Student: The target is a GIY-YIG nuclease family protein from Alphaproteobacteria: MKSEDRKAAVAAYKERKVEAGIYAVRCTASDQLWIGSAPDLSTIRNRLWFTLQQGRNSHRSLQEAWTAHGSETFTFEVIDRLTDDDASSSSRVAALRSLHAEWIEEMNGIRI

The starting minibinder is: NLSRFKRFIFRILYRQFLRQFNRYFRRELKKMSKKEREKAAERYEKIFKLIKRIFEEIFERLLQ

This is the structural model for those sequences.
């Protein structure tokens, strides 16, 4: 493997589009709904599922429901994505925070 | 449980639909002059109110 090939692969990875957005986690057994945000939607499900499976997720209500009802009762959906229009008047962090709050209110979900 | 799942999915789709319509109309408004923009914005608001009323009616009738 030539050094220039590795540099090209790293550069391509760094230039990949990172999509921020809002996701919903639902437990079908308890009918609980958690609404979260992520600066990188491509990684959040794996990180959540990994920590939940290990019993070490920091969101107490989510971890308790997972432990009580089992992973098979849980679903994950991306429900919105942050766009350039959303960030036109504010920073991406502030825009994501605002979008997150809107979805929590709309769905009456638990903040995570 | 199927009824609760349908209400959950419908609410997500409804909110996403409204967001996409708002994004589309904001883009179209930016292409217009200030004079045209005022007229179009008023028309878009009426359309959004109508869409909201229709979706609320569908929600009550279909997903009880």
């Amino acid at each position: 493997m030539k050094s220039e090939d590795r540099k090209a692969a790293v550069a391509a990875y760094k230039e990949r589009k990172v999509e921020a957005g809002i996701y919903a986690v639902r437990c079908t057994a308890s009918d609980q709904l958690w609404i979260g945000s992520a600066p990188d939607l491509s990684t959040i499900r794996n990180r959540l599922w990994f920590t939940l499976q290990q019993g070490r997720n920091s969101h107490r209500s989510l971890q308790e429901a997972w432990t009580a009802h089992g992973s098979e009762t849980f679903t994950f959906e991306v429900i919105d994505r942050l766009t350039d229009d959303d960030a036109s008047s504010s920073s991406r962090v502030a825009a994501l925070r605002s979008l997150h709050a809107e979805w929590i209110e709309e769905m009456n979900g638990i903040r995570i | 449980n199927l009824s609760r799942f349908k209400r959950f999915i419908f609410r997500i789709l409804y909110r996403q639909f409204l967001r996409q319509f708002n994004r589309y109309f904001r883009r179209e408004l930016k292409k217009m002059s200030k004079k045209e923009r005022e007229k179009a914005a008023e028309r878009y608001e009426k359309i959004f109110k109508l869409i909201k009323r229709i979706f609320e009616e569908i929600f009550e009738r279909l997903l009880q």

All structures and outcomes here are computed predictions, not measurements.

What does R15→M do? The binder's R15 forms a salt bridge with target E102 and lies against W103 and E106.

Tutor: The candidate is predicted to bind more tightly and becomes the running best. M15 gives up the salt bridge but keeps the other contacts, and binder R11 now rests against target E106. A flexible, nonpolar side chain probably suits the surface of the target's tryptophan.

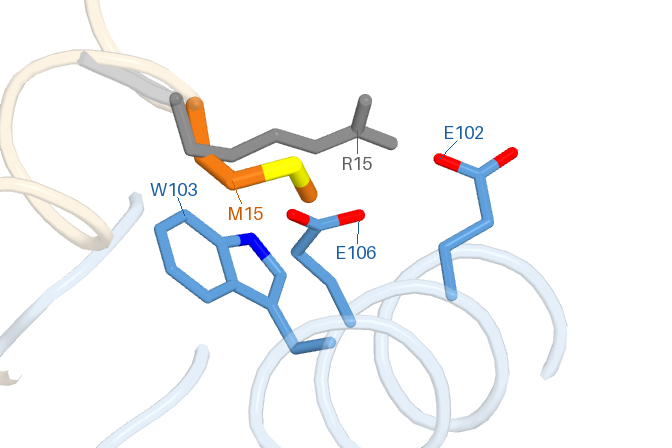
R15→M near target E102, W103 and E106, with the old side chain gray, the new one orange and target residues blue. Only one of the repeated predictions is pictured each time, with dashes for its possible hydrogen bonds; the text goes by what most predictions agree on, which may be fewer bonds.

Student: And R11→Q/M15→L/R26→K/R27→Y? R11 pairs with target E106 and touches M107, M15 covers W103 and E106, and R27 pairs with D85. The binder's R26 has no lasting contact.

Tutor: It is predicted to bind more weakly. L15 keeps methionine's contacts and adds target M107, but Q11 trades its salt bridge for a hydrogen bond to the E106 backbone, and Y27 only grazes D85. Losing both charge pairs may be the cost.

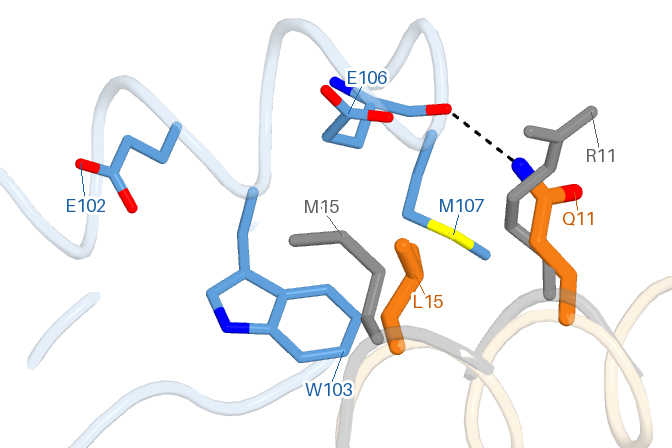
M15→L and R11→Q near target E102, W103, E106 and M107.

Student: What about M15→E, at that same contact with target W103 and E106?

Tutor: Predicted binding is much weaker, with no reliable placement of the binder. The target's E102 and E106 would likely repel another carboxylate.

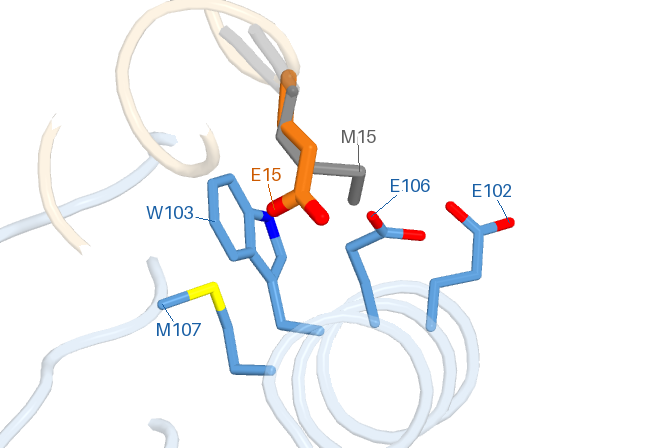
M15→E, overlaid on the earlier pose, near target E102, W103, E106 and M107.

Student: Next is F8→I/R19→K/R26→L/R27→Q. F8 sits among target A24, R26, L33 and M107. R19 bridges to D80 and D86 and touches L99, R27 pairs with D85, and binder R26 is free.

Tutor: This candidate is predicted to bind much more weakly, and its position is uncertain. Isoleucine may underfill the ring's site, and lysine may not span both aspartates, but the effects can't be separated.

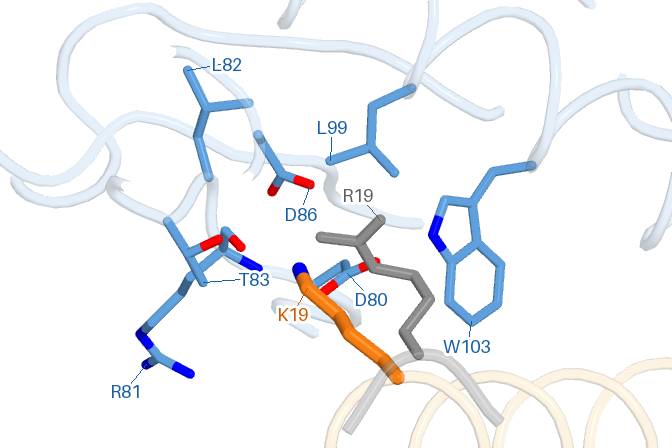
R19→K, overlaid on the earlier pose, near target D80, D86 and L99.

Student: How about R4→Y/F5→Y/R19→F/R23→Q? R4 pairs with target D31, F5 brushes R26, R19 holds D80 and D86, and R23 lies along T83 and D85.

Tutor: Much weaker binding is predicted, without a dependable pose. Removing three arginines that face acidic residues plausibly contributes.

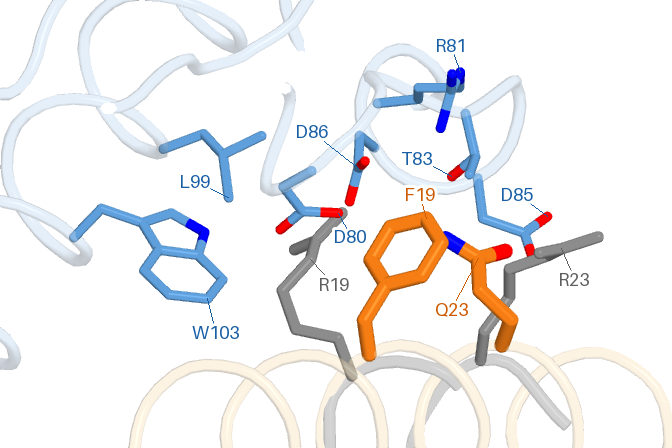
R19→F and R23→Q, overlaid on the earlier pose, near target D80, T83, D85 and D86.

Student: And Y14→K? The tyrosine scarcely reaches target E106.

Tutor: The candidate is predicted to bind more tightly, so K14 joins the running best. It lies against target E106 and forms a salt bridge, while binder R11 loses its close packing there. A marginal contact has become a charge pair, which probably explains the gain.

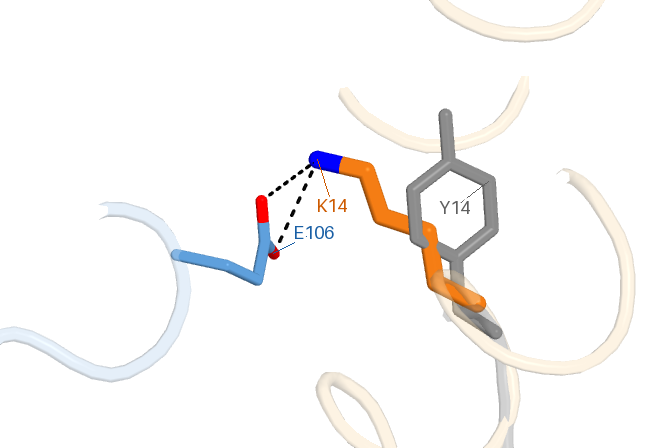
Y14→K beside target E106.

Student: What of Q16→R? Q16 hydrogen-bonds to the backbone of target I79 and touches W103.

Tutor: Predicted binding is about the same, so Q16 stays. Arginine makes both contacts too, and its charge finds no partner.

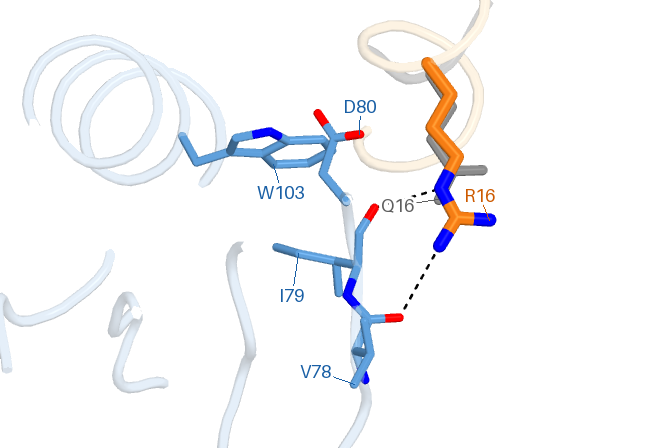
Q16→R near target I79, D80 and W103.

Student: And F5→H, where the ring leans on target R26?

Tutor: There is little predicted change, and F5 remains. Histidine only skims target R26, suggesting that this contact contributes little.

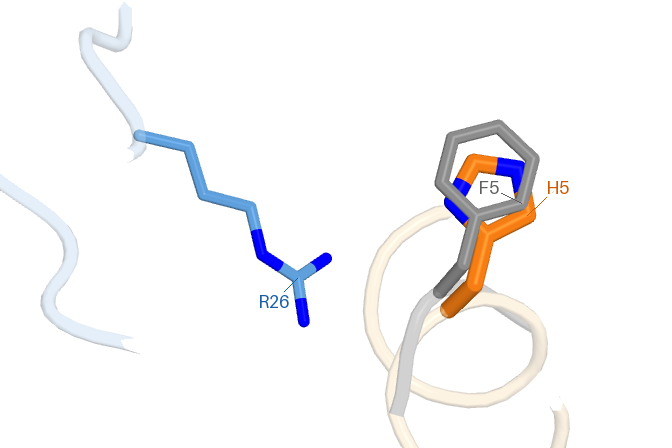
F5→H beside target R26.

Student: Consider F5→M/F8→R/R11→P. Both phenylalanines touch target R26, F8 also meets A24, L33 and M107, and R11 contacts E106 and M107.

Tutor: That is predicted to bind far more weakly. M5 loses contact. R8 makes a backbone hydrogen bond with target R26, but brings like charges together and leaves the nonpolar patch. P11 touches M107, yet loses the salt bridge and may distort the helix.

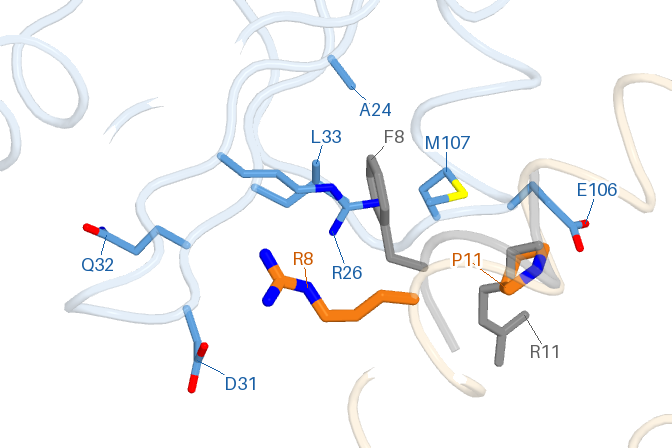
F8→R and R11→P near target A24, R26, L33, E106 and M107.

Student: What about R4→Y/R11→K/K14→Y/Q16→R? R4 pairs with target D31, R11 and K14 with E106, and Q16 meets I79 and W103.

Tutor: The prediction is much weaker binding. Y4 moves to target R26, K11 touches E106 and bonds to its backbone, and Y14 hardly reaches it. The salt bridges from those positions are gone, and R16 approaches the target's positive R81. Poorer charge matching is a likely cause.

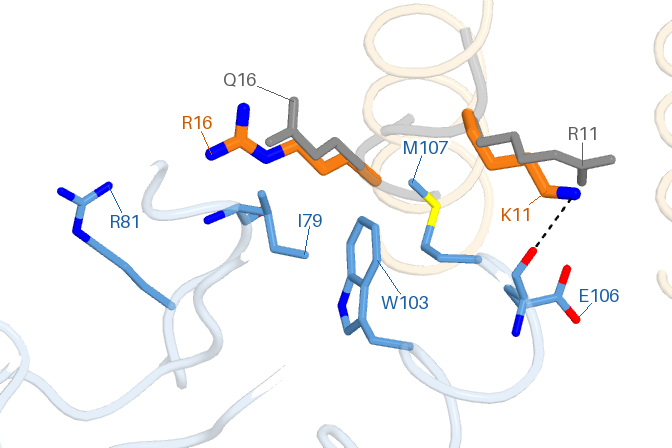
R11→K and Q16→R near target I79, R81, E106 and M107.

Student: And R4→F/F5→V/R11→V/I12→F? R4 and R11 pair with target D31 and E106, F5 touches R26, and I12 nestles among I79, W103 and M107.

Tutor: It is predicted to bind more weakly, in a shifted pose. F4 takes over target R26, L33 and M107, while binder F8 slides toward I79 and W103. V5 loses contact, V11 makes no salt bridge, and F12 retains only W103. The added rings may push the helix out of register.

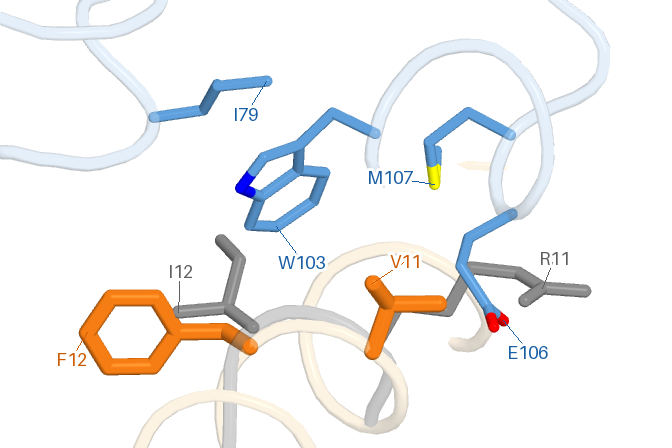
R11→V and I12→F near target I79, W103, E106 and M107, with the old binder overlaid on the new pose.

Student: Does F5→D alter things at the contact with target R26?

Tutor: Predicted binding holds about level, so F5 is kept. D5 forms a salt bridge with target R26, but binder R11 loses its bridge to E106, and the two may cancel.

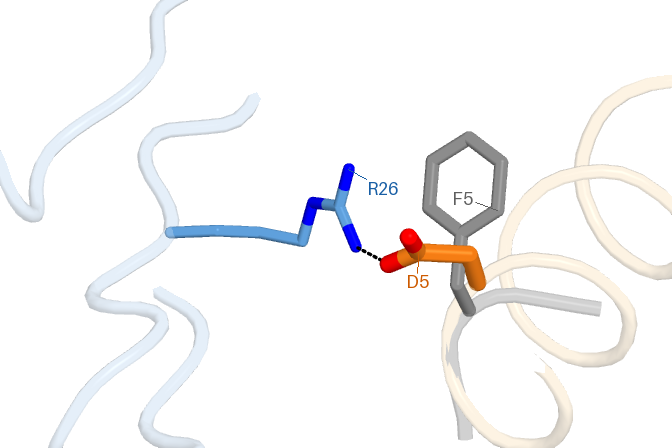
F5→D beside target R26.

Student: Take F8→Y/I12→L/M15→N/R19→Q. F8 covers the patch around target L33, I12 and M15 meet W103, and R19 holds D80, D86 and the R81 backbone.

Tutor: This one is predicted to bind much more weakly, with no trustworthy arrangement. Losing methionine's nonpolar surface and arginine's charge could each matter.

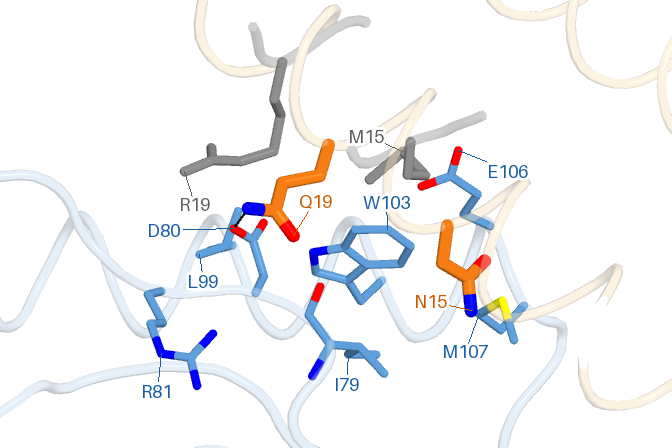
R19→Q and M15→N near target D80, R81, W103 and E106.

Student: What does R19→F do alone, given those bonds to target D80, D86 and R81?

Tutor: Binding is predicted to be far weaker, and no clear pose emerges. This isolates position 19. A ring might touch target L99, but it cannot replace the salt bridges or hydrogen bond, so the arginine appears to be an anchor.

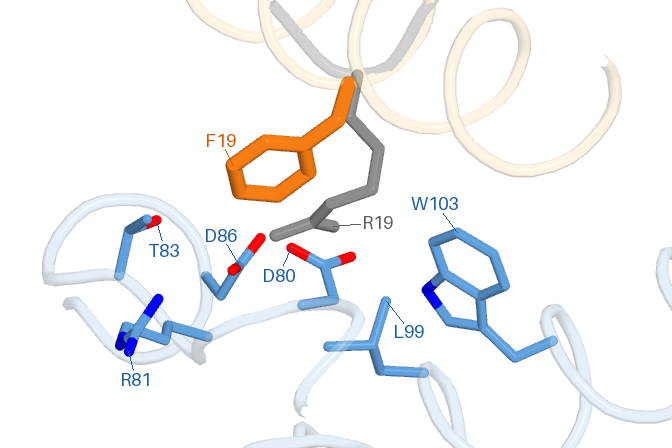
R19→F, overlaid on the earlier pose, near target D80, R81, D86 and L99.

Student: And N1→S/I9→R/I12→V? N1 and I9 have no stable partners, while I12 touches target I79, W103 and M107.

Tutor: The candidate is predicted to bind more tightly, and all three enter the running best. R9 forms a salt bridge with target E77, V12 preserves isoleucine's contacts, and S1 brushes D31, though binder F5 loses its packing with target R26. The new bridge is a plausible reason, but it isn't tested alone.

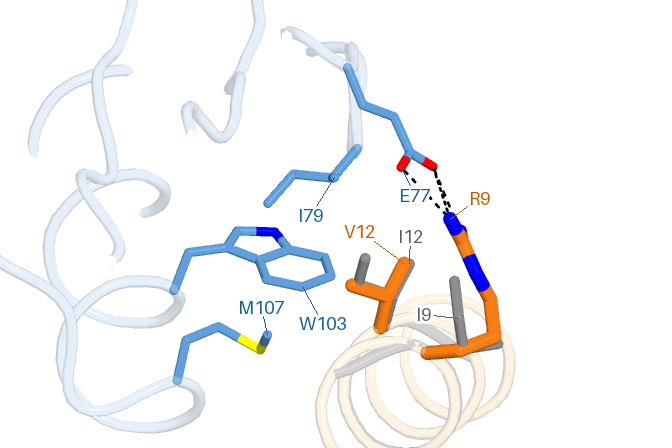
I12→V and I9→R near target E77, I79, W103 and M107.

Student: How does F8→Y fare, among target A24, R26, L33 and M107?

Tutor: Predicted binding is essentially unchanged, so the running best keeps F8. Tyrosine retains those contacts and hydrogen-bonds to target E77, perhaps only repaying the cost of taking its hydroxyl out of water.

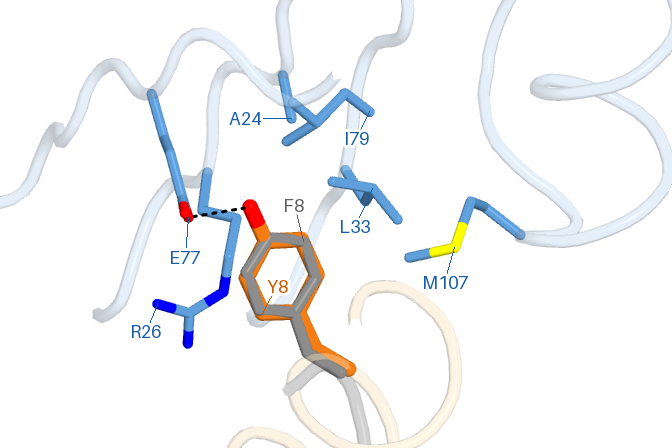
F8→Y near target A24, R26, L33, E77 and M107.

Student: What about R4→A/F8→Y/F25→A/E42→K? R4 pairs with target D31, F8 fills that same patch, and F25 and E42 make no steady contact.

Tutor: It is predicted to bind more tightly and becomes the running best. A4 still touches target D31, binder S1 now hydrogen-bonds to it, and Y8 bonds to E77. A25 and K42 stay off the interface. Since F8→Y alone changes little, the other substitutions probably contribute, but the contacts don't show how.

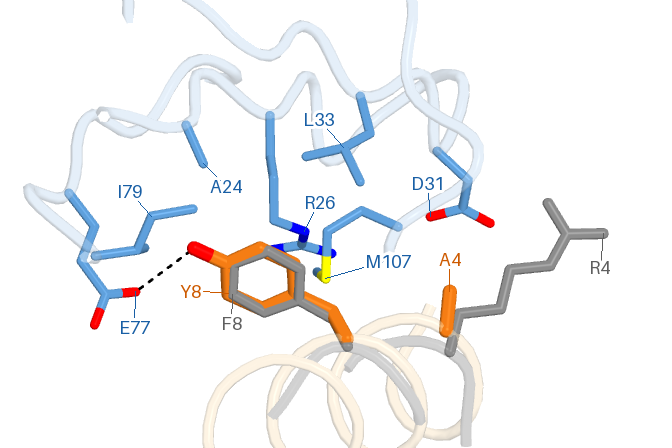
F8→Y and R4→A near target R26, D31, L33 and E77.

Student: And K49→Q, on the binder's second helix, with no target partner?

Tutor: The predicted binding stays much the same, and K49 is retained. Glutamine makes no lasting contact either.

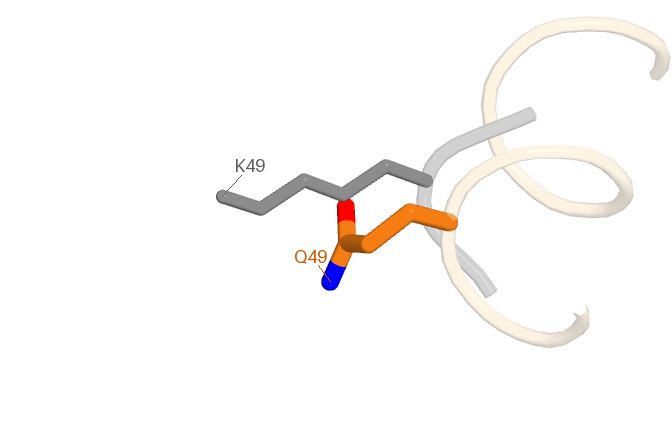
K49→Q, with no target residue close enough to draw.

Student: What of K14→N/Q16→I/R19→D? K14 pairs with target E106, Q16 bonds to the I79 backbone, and R19 bridges D80 and D86.

Tutor: Much weaker binding is predicted, and the pose is unresolved. N14 lacks the charge, I16 cannot make the side-chain hydrogen bond, and D19 would probably be repelled by the target's aspartates.

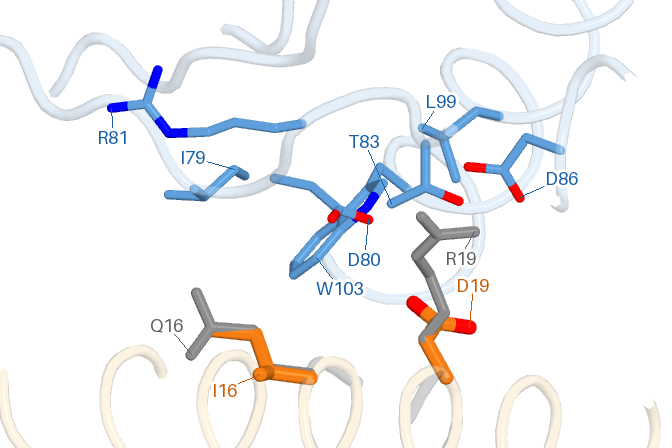
R19→D and Q16→I, overlaid on the earlier pose, near target I79, D80 and D86.

Student: Which design is best overall?

Tutor: The one carrying N1→S/R4→A/F8→Y/I9→R/I12→V/Y14→K/R15→M/F25→A/E42→K. It is predicted to bind much more tightly than the start, with a confidently modelled interface.

Its sequence is: SLSAFKRYRFRVLKMQFLRQFNRYARRELKKMSKKEREKAAKRYEKIFKLIKRIFEEIFERLLQ

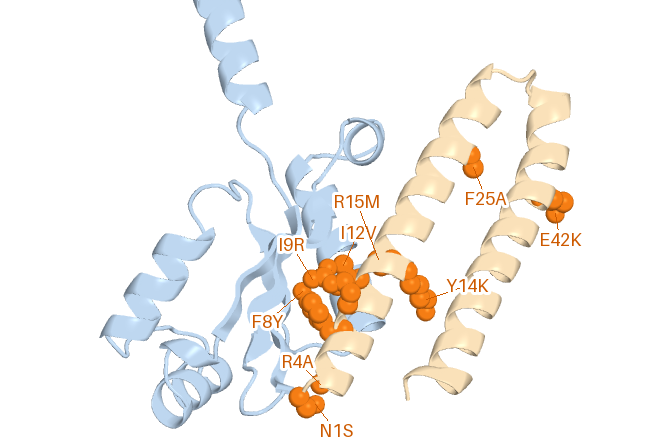
The final complex, with the target pale blue, the binder pale orange and side chains that differ from the start as orange spheres.

Student: So what does this target want from a binder?

Tutor: The predictions favor one helix with a nonpolar center flanked by positive charges. The center has phenylalanine or tyrosine at binder position 8, against target A24, L33 and M107. Valine or isoleucine at 12 meets I79, W103 and M107, and methionine at 15 covers W103.

Around it, they favor R19 for target D80 and D86, and K14 for E106. The best design also pairs R9 with target E77, R11 with E106 and R27 with D85, though none is tested alone. Position 16 accepts glutamine or arginine as a donor to the I79 backbone. Position 5 is tolerant, and the salt bridge at 4 is dispensable.

They argue against replacing R19 or putting an acid at 15. Less certainly, since the evidence comes from combined substitutions, they disfavor a positive charge at 8, proline at 11 and a bulky ring at 12.